A minibinder against the DUF2507 protein of Ligilactobacillus saerimneri

The surface that this binder covers on its target, a DUF2507 domain-containing protein from Ligilactobacillus saerimneri, spans a stretch of β-sheet, the helices beside it and nearby loops. It offers exposed backbone, a tyrosine and a tryptophan, small nonpolar patches and several acidic side chains. The binder, a 69-residue protein with three strands and three helices, meets it mainly with its strands. All structures here are computer models, and every effect on binding is a prediction drawn from them rather than a measurement.

Target sequence: MHKELIEQALAHPELGSTLGYELIRDMLLPSIVGEDSNFMYWAGKKLAREIALATDEDIFSFFVAANWGELTRVKSNAHQQKFTLTGPIIALRHQNNSHTPQFLLETGFLAQTIEQQTGLVTEGVLENDTKKNNKISILIQTDPKTPTSDELSPDTTPLAFTALLHPEDK

Starting binder: SLRERLREIFGSEDTILRARATRNGDDDGRIFFAVEKGGKQRIERITVRELREKSPDGERILEEIFALQ

Computed backbone of the complex, before any changes:
Amino acid sequence: MHKELIEQALAHPELGSTLGYELIRDMLLPSIVGEDSNFMYWAGKKLAREIALATDEDIFSFFVAANWGELTRVKSNAHQQKFTLTGPIIALRHQNNSHTPQFLLETGFLAQTIEQQTGLVTEGVLENDTKKNNKISILIQTDPKTPTSDELSPDTTPLAFTALLHPEDK
Amino acid sequence: SLRERLREIFGSEDTILRARATRNGDDDGRIFFAVEKGGKQRIERITVRELREKSPDGERILEEIFALQ
């Protein structure tokens, strides 16, 4: 668990950089992973296992704090959740005509977080053509009849992320 | 190839992006495919039983899916 790293980053929002984010996210990472878009989905799942967001509310606040965009749940039932991802960072990432921005990191992270919180096998896909839309549609599908065999390790403590954004007075 | 064999189960215009099998392996076990058609993605779920019934190579496909996990 990297709780201390997260706490320090949240304490220093003035150190954030859109340039630094874009260099890693939209230049470096695509050059490393190439045409294998599934690597980013798996990487998002890996990150979700390491951060281990504790609650549903933590997901939305984490997306904003990480500058991944503004996540909105637009439909939800026992089998499916539909989300949209919007905001200025999404628009900025689309302005690059050299390559299409990748959203499978966020999709994999979201699917794995929901899987961990529900205990049910969950997968995610991008429902719309992200090349032409600044409103990214993410479909998360959970199978209520298929429990996971993968449990968080005993050393992984769920992170109450929203509480870190609003620490209480001592 | 694995992707070509899975097209016998899905339509010719479907592109299989990825697959995940539960570790159950029983006939009630489930396999999830991320599929793309016309720039839109969806998730298809079939049982291990359906894969065996719909594909002459179903057992080999299952082994390849589990090996990728």

On the binder's first strand, Arg18 lies against the target's Asn38 and Tyr41, and Arg20 pairs with its Glu115 and Glu123. The second and third strands cover the target's Val121 to Leu126 and reach its Asp143. Every swap is made in the binder, and each variant is built on and compared with the reference, the best design up to that point.

The first variant combines Arg3 to Asn, Arg30 to His and Ile43 to Val, and is expected to reduce affinity sharply. In the reference, Arg3 on the first helix grazes target Asn38, Arg30 on the second strand forms a salt bridge with target Asp143, and Ile43 on the third rests on target Glu123, Gly124, Val125 and Gln141. The variant has no reliable placement. Lost charge and a shorter nonpolar side chain could both contribute.

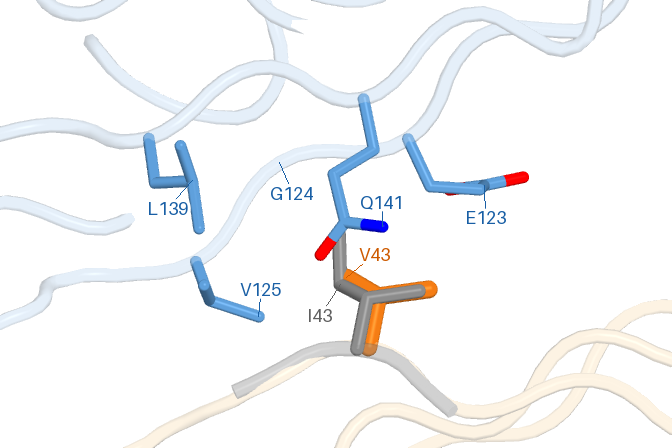
Ile43 to Val, with the old side chain in gray, the new one in orange, and target residues including Glu123, Val125 and Gln141 in blue. In every panel, a dashed line is a polar contact in that particular model; the text follows the consensus of the predictions, so the two can differ.

Arg3 to Tyr with Arg23 to Gln is expected to leave affinity about the same. Tyr3 brushes target Asn38 as the arginine does, and loop residue 23 gives up only a glancing contact with target Ser149. Neither arginine seems to bear much load.

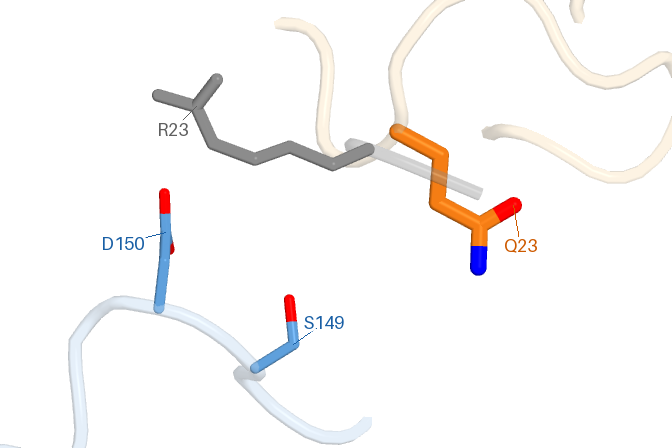
Arg23 to Gln, with target Ser149 and Asp150.

Arg18 to Leu, on its own, is expected to reduce affinity greatly. Besides lying against target Asn38 and Tyr41, the arginine forms a salt bridge with target Glu123 and a hydrogen bond to the backbone of target Gly124. With leucine, no dependable complex emerges. A shorter, purely nonpolar side chain apparently cannot serve a site that combines packing with polar partners.

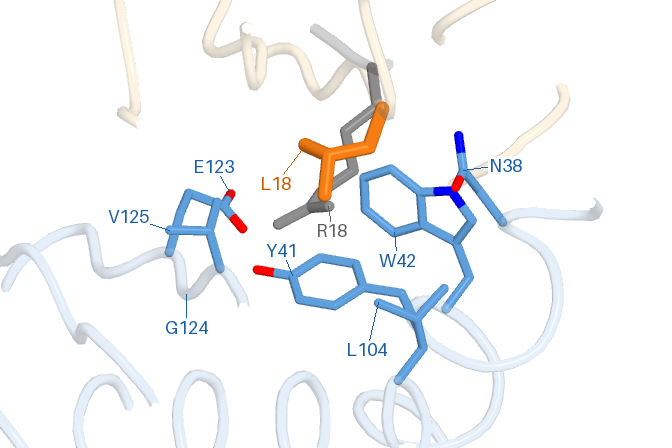
Arg18 to Leu, with target Asn38, Tyr41, Trp42, Glu123 and Gly124.

With Arg45 to Tyr, on the third strand, little change in affinity is expected. The arginine's salt bridge to target Asp143 disappears and the tyrosine finds no lasting partner, while binder Arg18 loses its bridge to target Glu123. Binder Arg30, already paired with target Asp143, now also packs against it, which may make Arg45 dispensable.

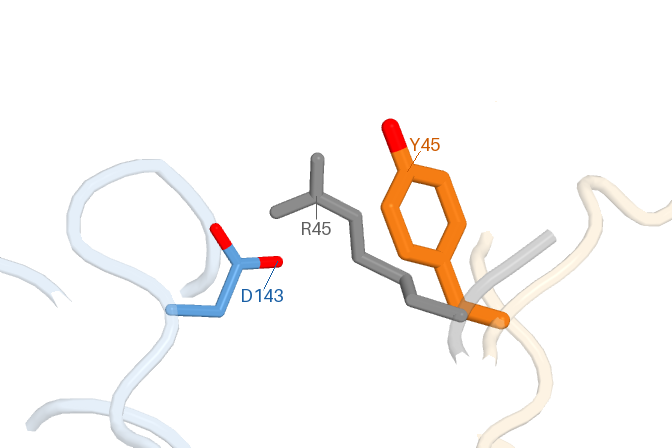
Arg45 to Tyr, with target Asp143.

Leu68 to Gln, in the third helix, is expected to enhance affinity. Neither side chain holds a contact with the target. Elsewhere, binder Arg30 gains a hydrogen bond to target Thr146 and binder Arg18 loses its salt bridge to target Glu123, so any benefit seems indirect. This variant becomes the reference.

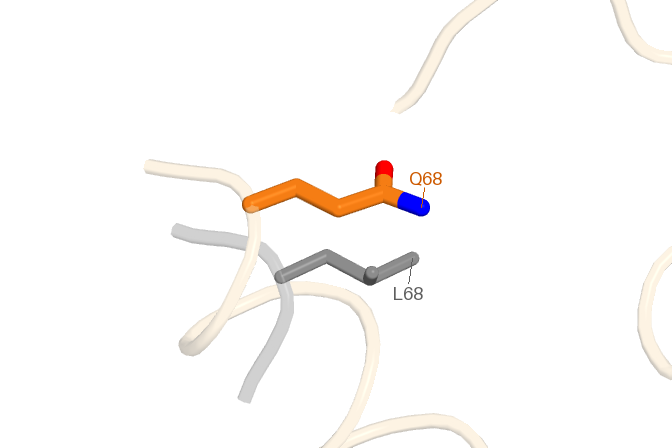
Leu68 to Gln, with no target residue near enough to draw.

Pairing Leu17 to Phe with Arg42 to Lys leaves the expected affinity essentially unchanged. Residue 17, on the first strand, hydrogen bonds to target Asn38 through its backbone, which phenylalanine does equally well. On the third strand, lysine keeps the arginine's charge and its light touch on target Val125.

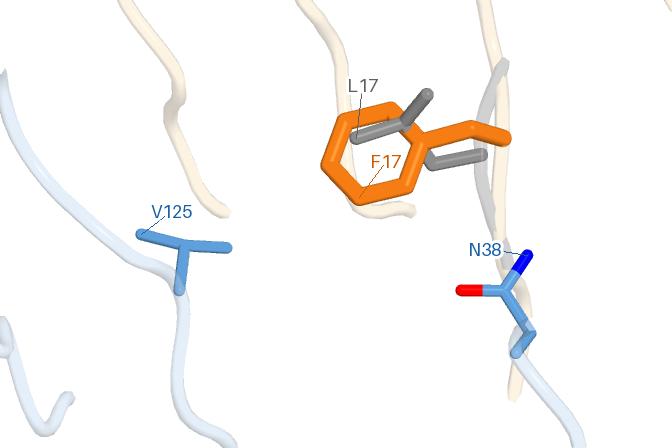
Leu17 to Phe, with target Asn38 and Val125.

Together, Ile16 to Val, Phe32 to His and Arg45 to Tyr are expected to enhance affinity. On the second strand, Phe32 lies against target Val121, Asp143 and Thr146. Histidine keeps the first two and adds a hydrogen bond to the aspartate, a plausible advantage for a polar ring beside a carboxylate. Val16 and Tyr45 stay clear of the target, so the salt bridge from position 45 is lost. Binder Arg30 trades its bond to target Thr146 for packing on target Lys145, and binder Gln69 settles on target Trp42. His32 is an attractive explanation but is not tested alone, and all three swaps enter the reference.

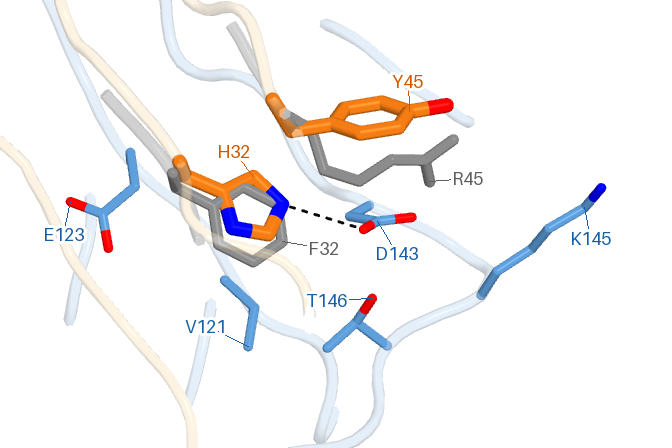
Phe32 to His and Arg45 to Tyr, with target Val121, Asp143, Lys145 and Thr146.

Asn24 to Ser and Arg30 to His are expected to make little difference to affinity. Loop residue 24 gives up only faint contacts. Arg30 pairs with target Asp143 but also sits near the like charge of target Lys145, whereas histidine hydrogen bonds to target Asp143 and Thr146. The trade appears even, suggesting that His30 alone does not explain the first variant.

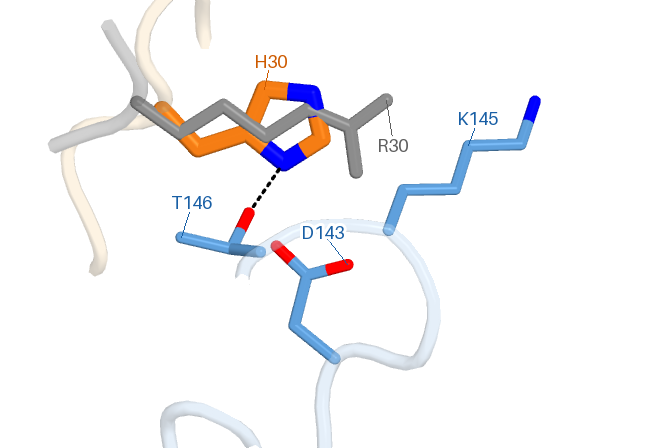
Arg30 to His, with target Asp143, Lys145 and Thr146.

The combination of Arg20 to Gln, Arg23 to Tyr, Arg30 to Leu and Ala34 to Ser is expected to reduce affinity severely. No trustworthy placement is found. In the reference, Arg20 lies along target Trp42 and Val121 and bridges to target Glu115 and Glu123, which neutral glutamine cannot do. Leucine likewise cannot replace the bond from Arg30 to target Asp143. Residues 23 and 34 have little contact to lose, so the missing salt bridges are the likelier cause.

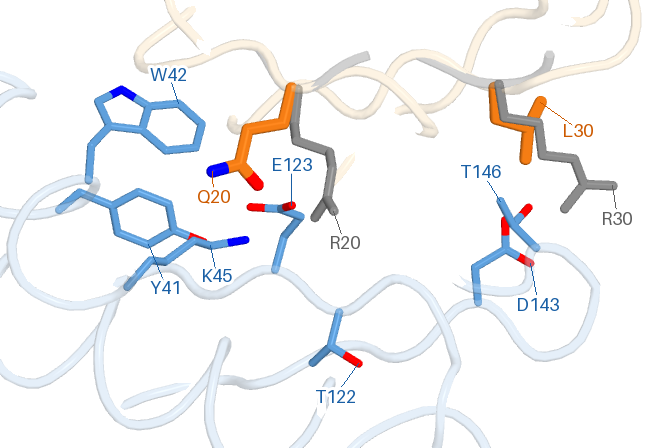
Arg20 to Gln and Arg30 to Leu, with the variant overlaid on the reference pose and target Trp42, Lys45, Glu123 and Asp143 drawn.

For Ala34 to Leu with Gln69 to Asp, the expectation is greatly reduced affinity. Ala34, on the second strand, just reaches target Val125, and the terminal Gln69 rests on target Trp42. The variant cannot be placed with confidence. Leucine may crowd the sheet, or aspartate may suit the tryptophan's face poorly.

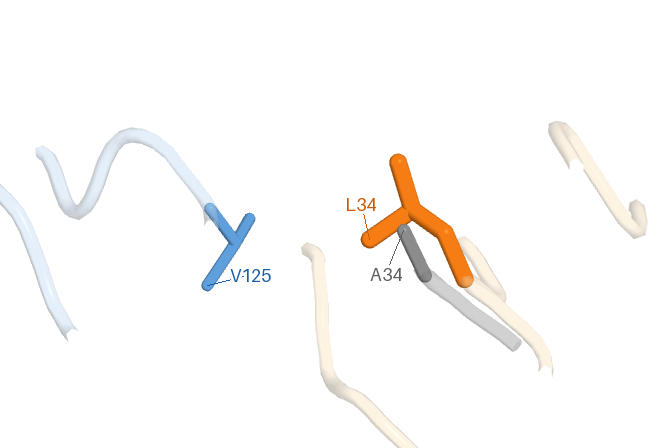
Ala34 to Leu, with target Val125.

A variant carrying Leu17 to Phe, Ala19 to Gly, Gln68 to His and Gln69 to Glu is expected to reduce affinity substantially. Residue 17 now leans on target Trp42 and loses its backbone bond to target Asn38, while residues 68 and 69 leave that tryptophan. Binder Arg18 shifts from target Asn38 toward Glu123, and binder Arg20 loses its bridge to target Glu115. Since Phe17 is tolerated earlier, suspicion falls on the flexible glycine in the first strand or on the altered tail.

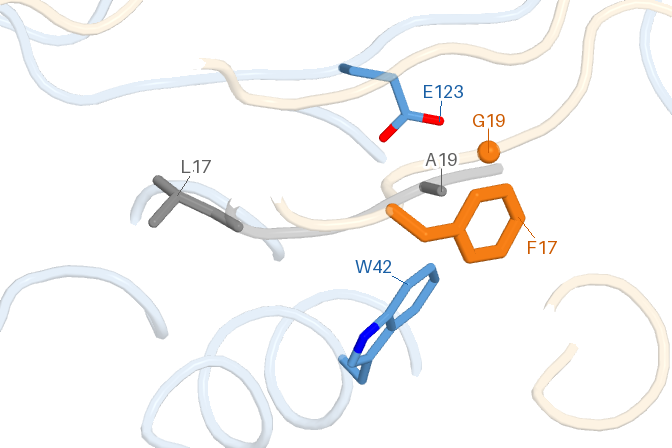
Leu17 to Phe and Ala19 to Gly, with the reference overlaid on the variant's pose and target Trp42 and Glu123 drawn.

Swapping Arg18 to Gln, Arg20 to Lys and Gln68 to Ala is expected to reduce affinity steeply. The binder adopts a different pose. Gln18 bonds to the backbone of target Leu126 instead of Gly124, Lys20 lies on target Asn38 and Leu104 with no bridges to the glutamates, and Ala68 is out of contact. The two arginines may set the binder's position through their broad, multiply bonding guanidinium groups.

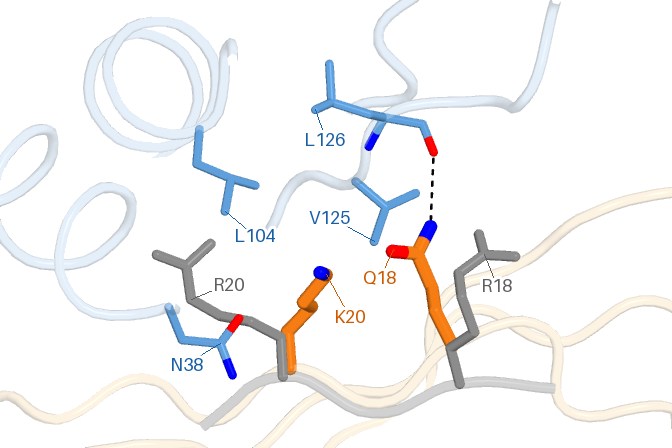
Arg18 to Gln and Arg20 to Lys, with the reference overlaid on the variant's pose and target Asn38, Leu104, Val125 and Leu126 drawn.

Glu8 to Arg and Phe66 to Arg, in the first and third helices, are expected to enhance affinity. Neither position touches the target steadily before or after, so contacts do not explain the result. Added positive charge may complement the acidic site from a distance. Both swaps are carried forward.

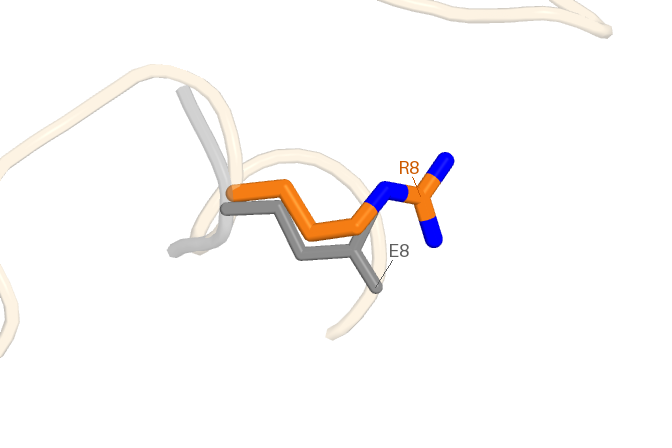
Glu8 to Arg, with no target residue within drawing range.

Phe10 to Arg, Arg42 to Glu, Glu44 to Lys and Lys54 to Arg are jointly expected to enhance affinity. Residues 10 and 54 lie in helices and 42 and 44 on the third strand. Only residue 42 reaches the target, skimming its Val125 with either charge. The gain has no evident source at the interface, though a more polar binder surface might help. This becomes the reference.

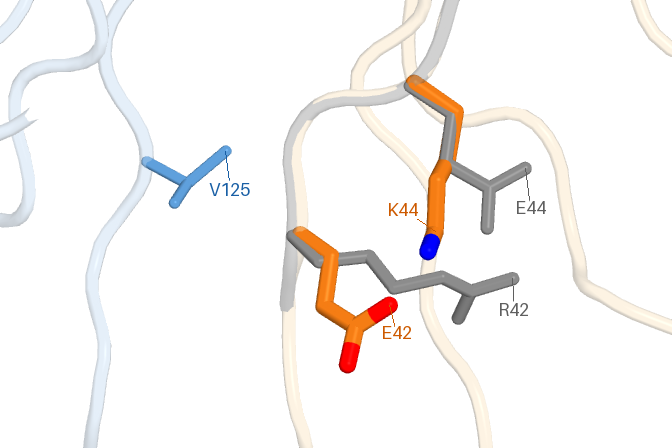
Arg42 to Glu and Glu44 to Lys, with target Val125.

When Arg20 to Ile, Ala34 to Leu, Glu42 to Arg and Gln69 to Asn are combined, they are expected to reduce affinity drastically. The model yields no credible arrangement. Isoleucine cannot pair with target Glu115 and Glu123, leucine again adds bulk beside target Val125, and asparagine has less reach toward target Trp42. Arg42 merely restores an earlier residue, but any of the others could be responsible.

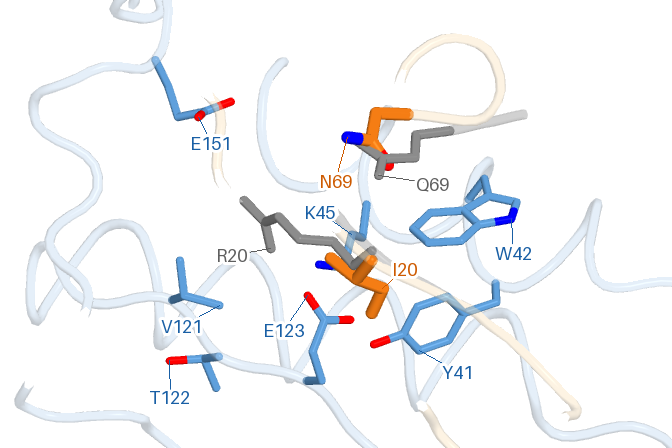
Arg20 to Ile and Gln69 to Asn, with the variant overlaid on the reference pose and target Tyr41, Trp42, Val121 and Glu123 drawn.

The single swap Arg18 to Tyr is expected to reduce affinity. Tyrosine preserves the packing on target Asn38, Tyr41 and Trp42 and the hydrogen bond to the backbone of target Gly124, which may be why it costs less than leucine. The contacts do not account for the remaining loss, but arginine's flexibility, or its charge near target Glu123, could.

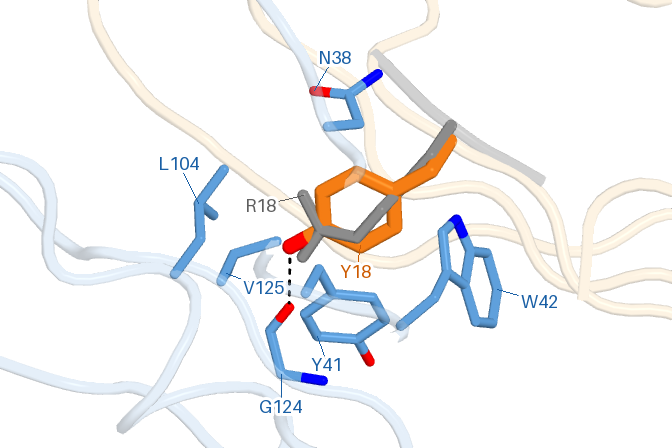
Arg18 to Tyr, with target Asn38, Tyr41, Trp42 and Gly124.

Ala19 to Val, Gln41 to Met and Ile43 to Met are expected to reduce affinity by a wide margin. Val19 skims target Trp42 much as alanine does, but binder Arg20 loses its packing there. Met41 stays on target Val125 without glutamine's hydrogen bond to the backbone of target Leu126. Met43 loses isoleucine's contact with target Val125 and its backbone bond to target Gln141. The third strand seems to lose much of its grip on the target's sheet.

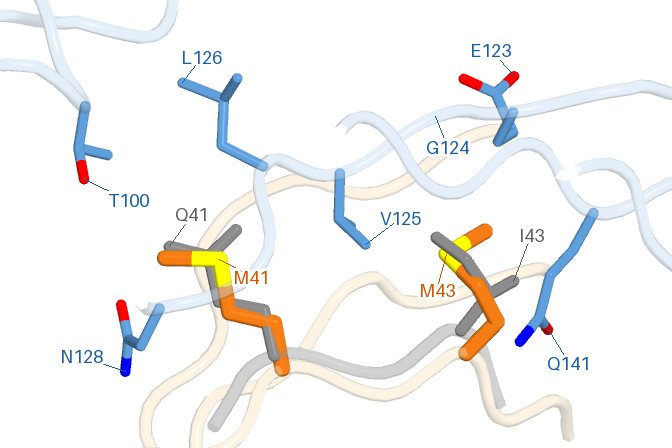
Gln41 to Met and Ile43 to Met, with target Glu123, Val125, Leu126 and Gln141.

No appreciable change in affinity is expected from Glu13 to Asp with Glu59 to Asp. These residues, in a loop and the third helix, keep their charge and stay away from the target.

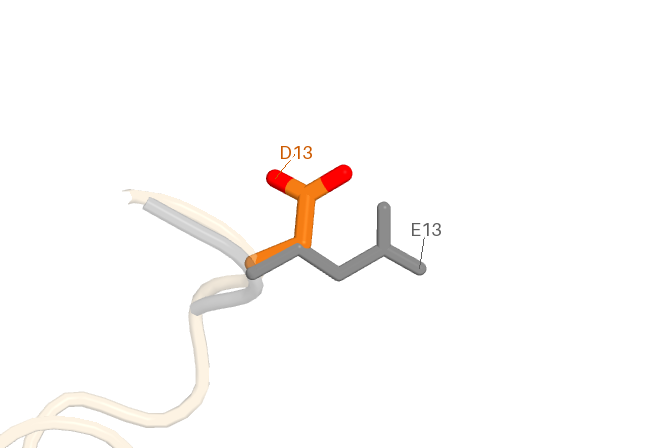
Glu13 to Asp, with no target residue close enough to show.

Arg18 to Glu, Arg23 to Ser, His32 to Met and Ile43 to Ala are together expected to reduce affinity strongly. The binder sits differently, with Ser23 now grazing target Trp42. Glu18 retains only a faint contact with target Asn38, Met32 moves from target Asp143 to Glu123 and Val125, and Ala43 loses target Gln141. Reversing a charge near an acidic surface is probably costly, but all three strands change at once.

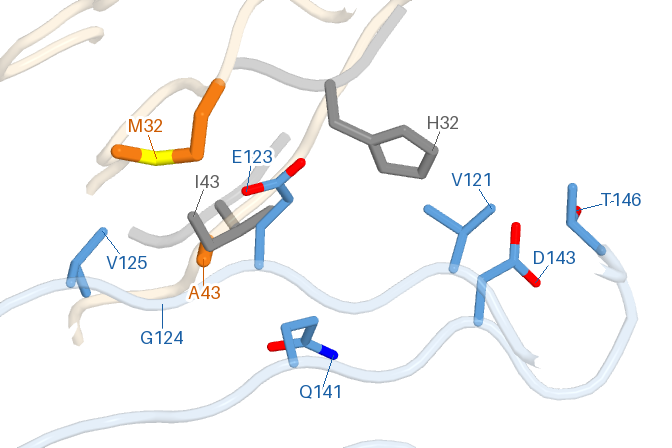
His32 to Met and Ile43 to Ala, with target Val121, Glu123, Val125, Gln141 and Asp143.

The best design overall is the reference completed by Arg10, Glu42, Lys44 and Arg54, which also carries Arg8, Val16, His32, Tyr45, Arg66 and Gln68. Its predicted affinity is far above that of the starting binder, and its interface is modelled with confidence.

Final binder: SLRERLRRIRGSEDTVLRARATRNGDDDGRIHFAVEKGGKQEIKYITVRELRERSPDGERILEEIRAQQ

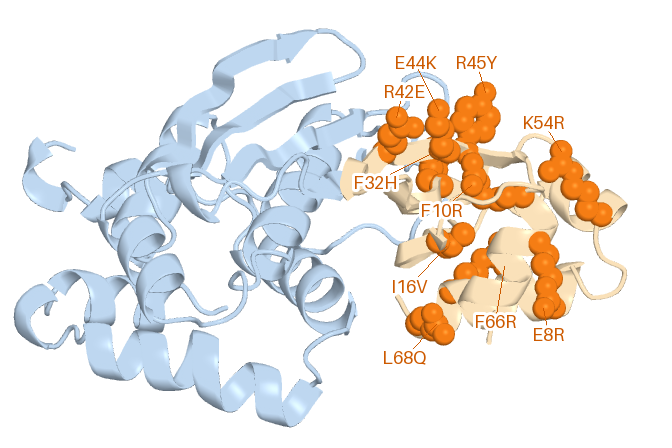
The final complex, with the target in pale blue, the binder in pale orange and the side chains that differ from the start as orange spheres.

The predictions favor a binder that keeps arginine at position 18, where it lies against the target's Asn38, Tyr41 and Trp42 and bonds to the backbone of its Gly124. Arginine is also favored at 20, between the target's Glu115 and Glu123, although that evidence comes from combined swaps. Facing target Asp143, hydrogen-bond donors are preferred: histidine at 32, and arginine or histidine at 30. Along the target's sheet, the models favor glutamine at 41 to bond with the backbone and branched, nonpolar isoleucine at 43, while polar or positive residues fare well at several helix positions outside the interface. They argue against replacing Arg18 and, less directly, against changing Arg20, placing glycine at 19, adding bulk at 34, or putting an acid at 69 beside the target's Trp42.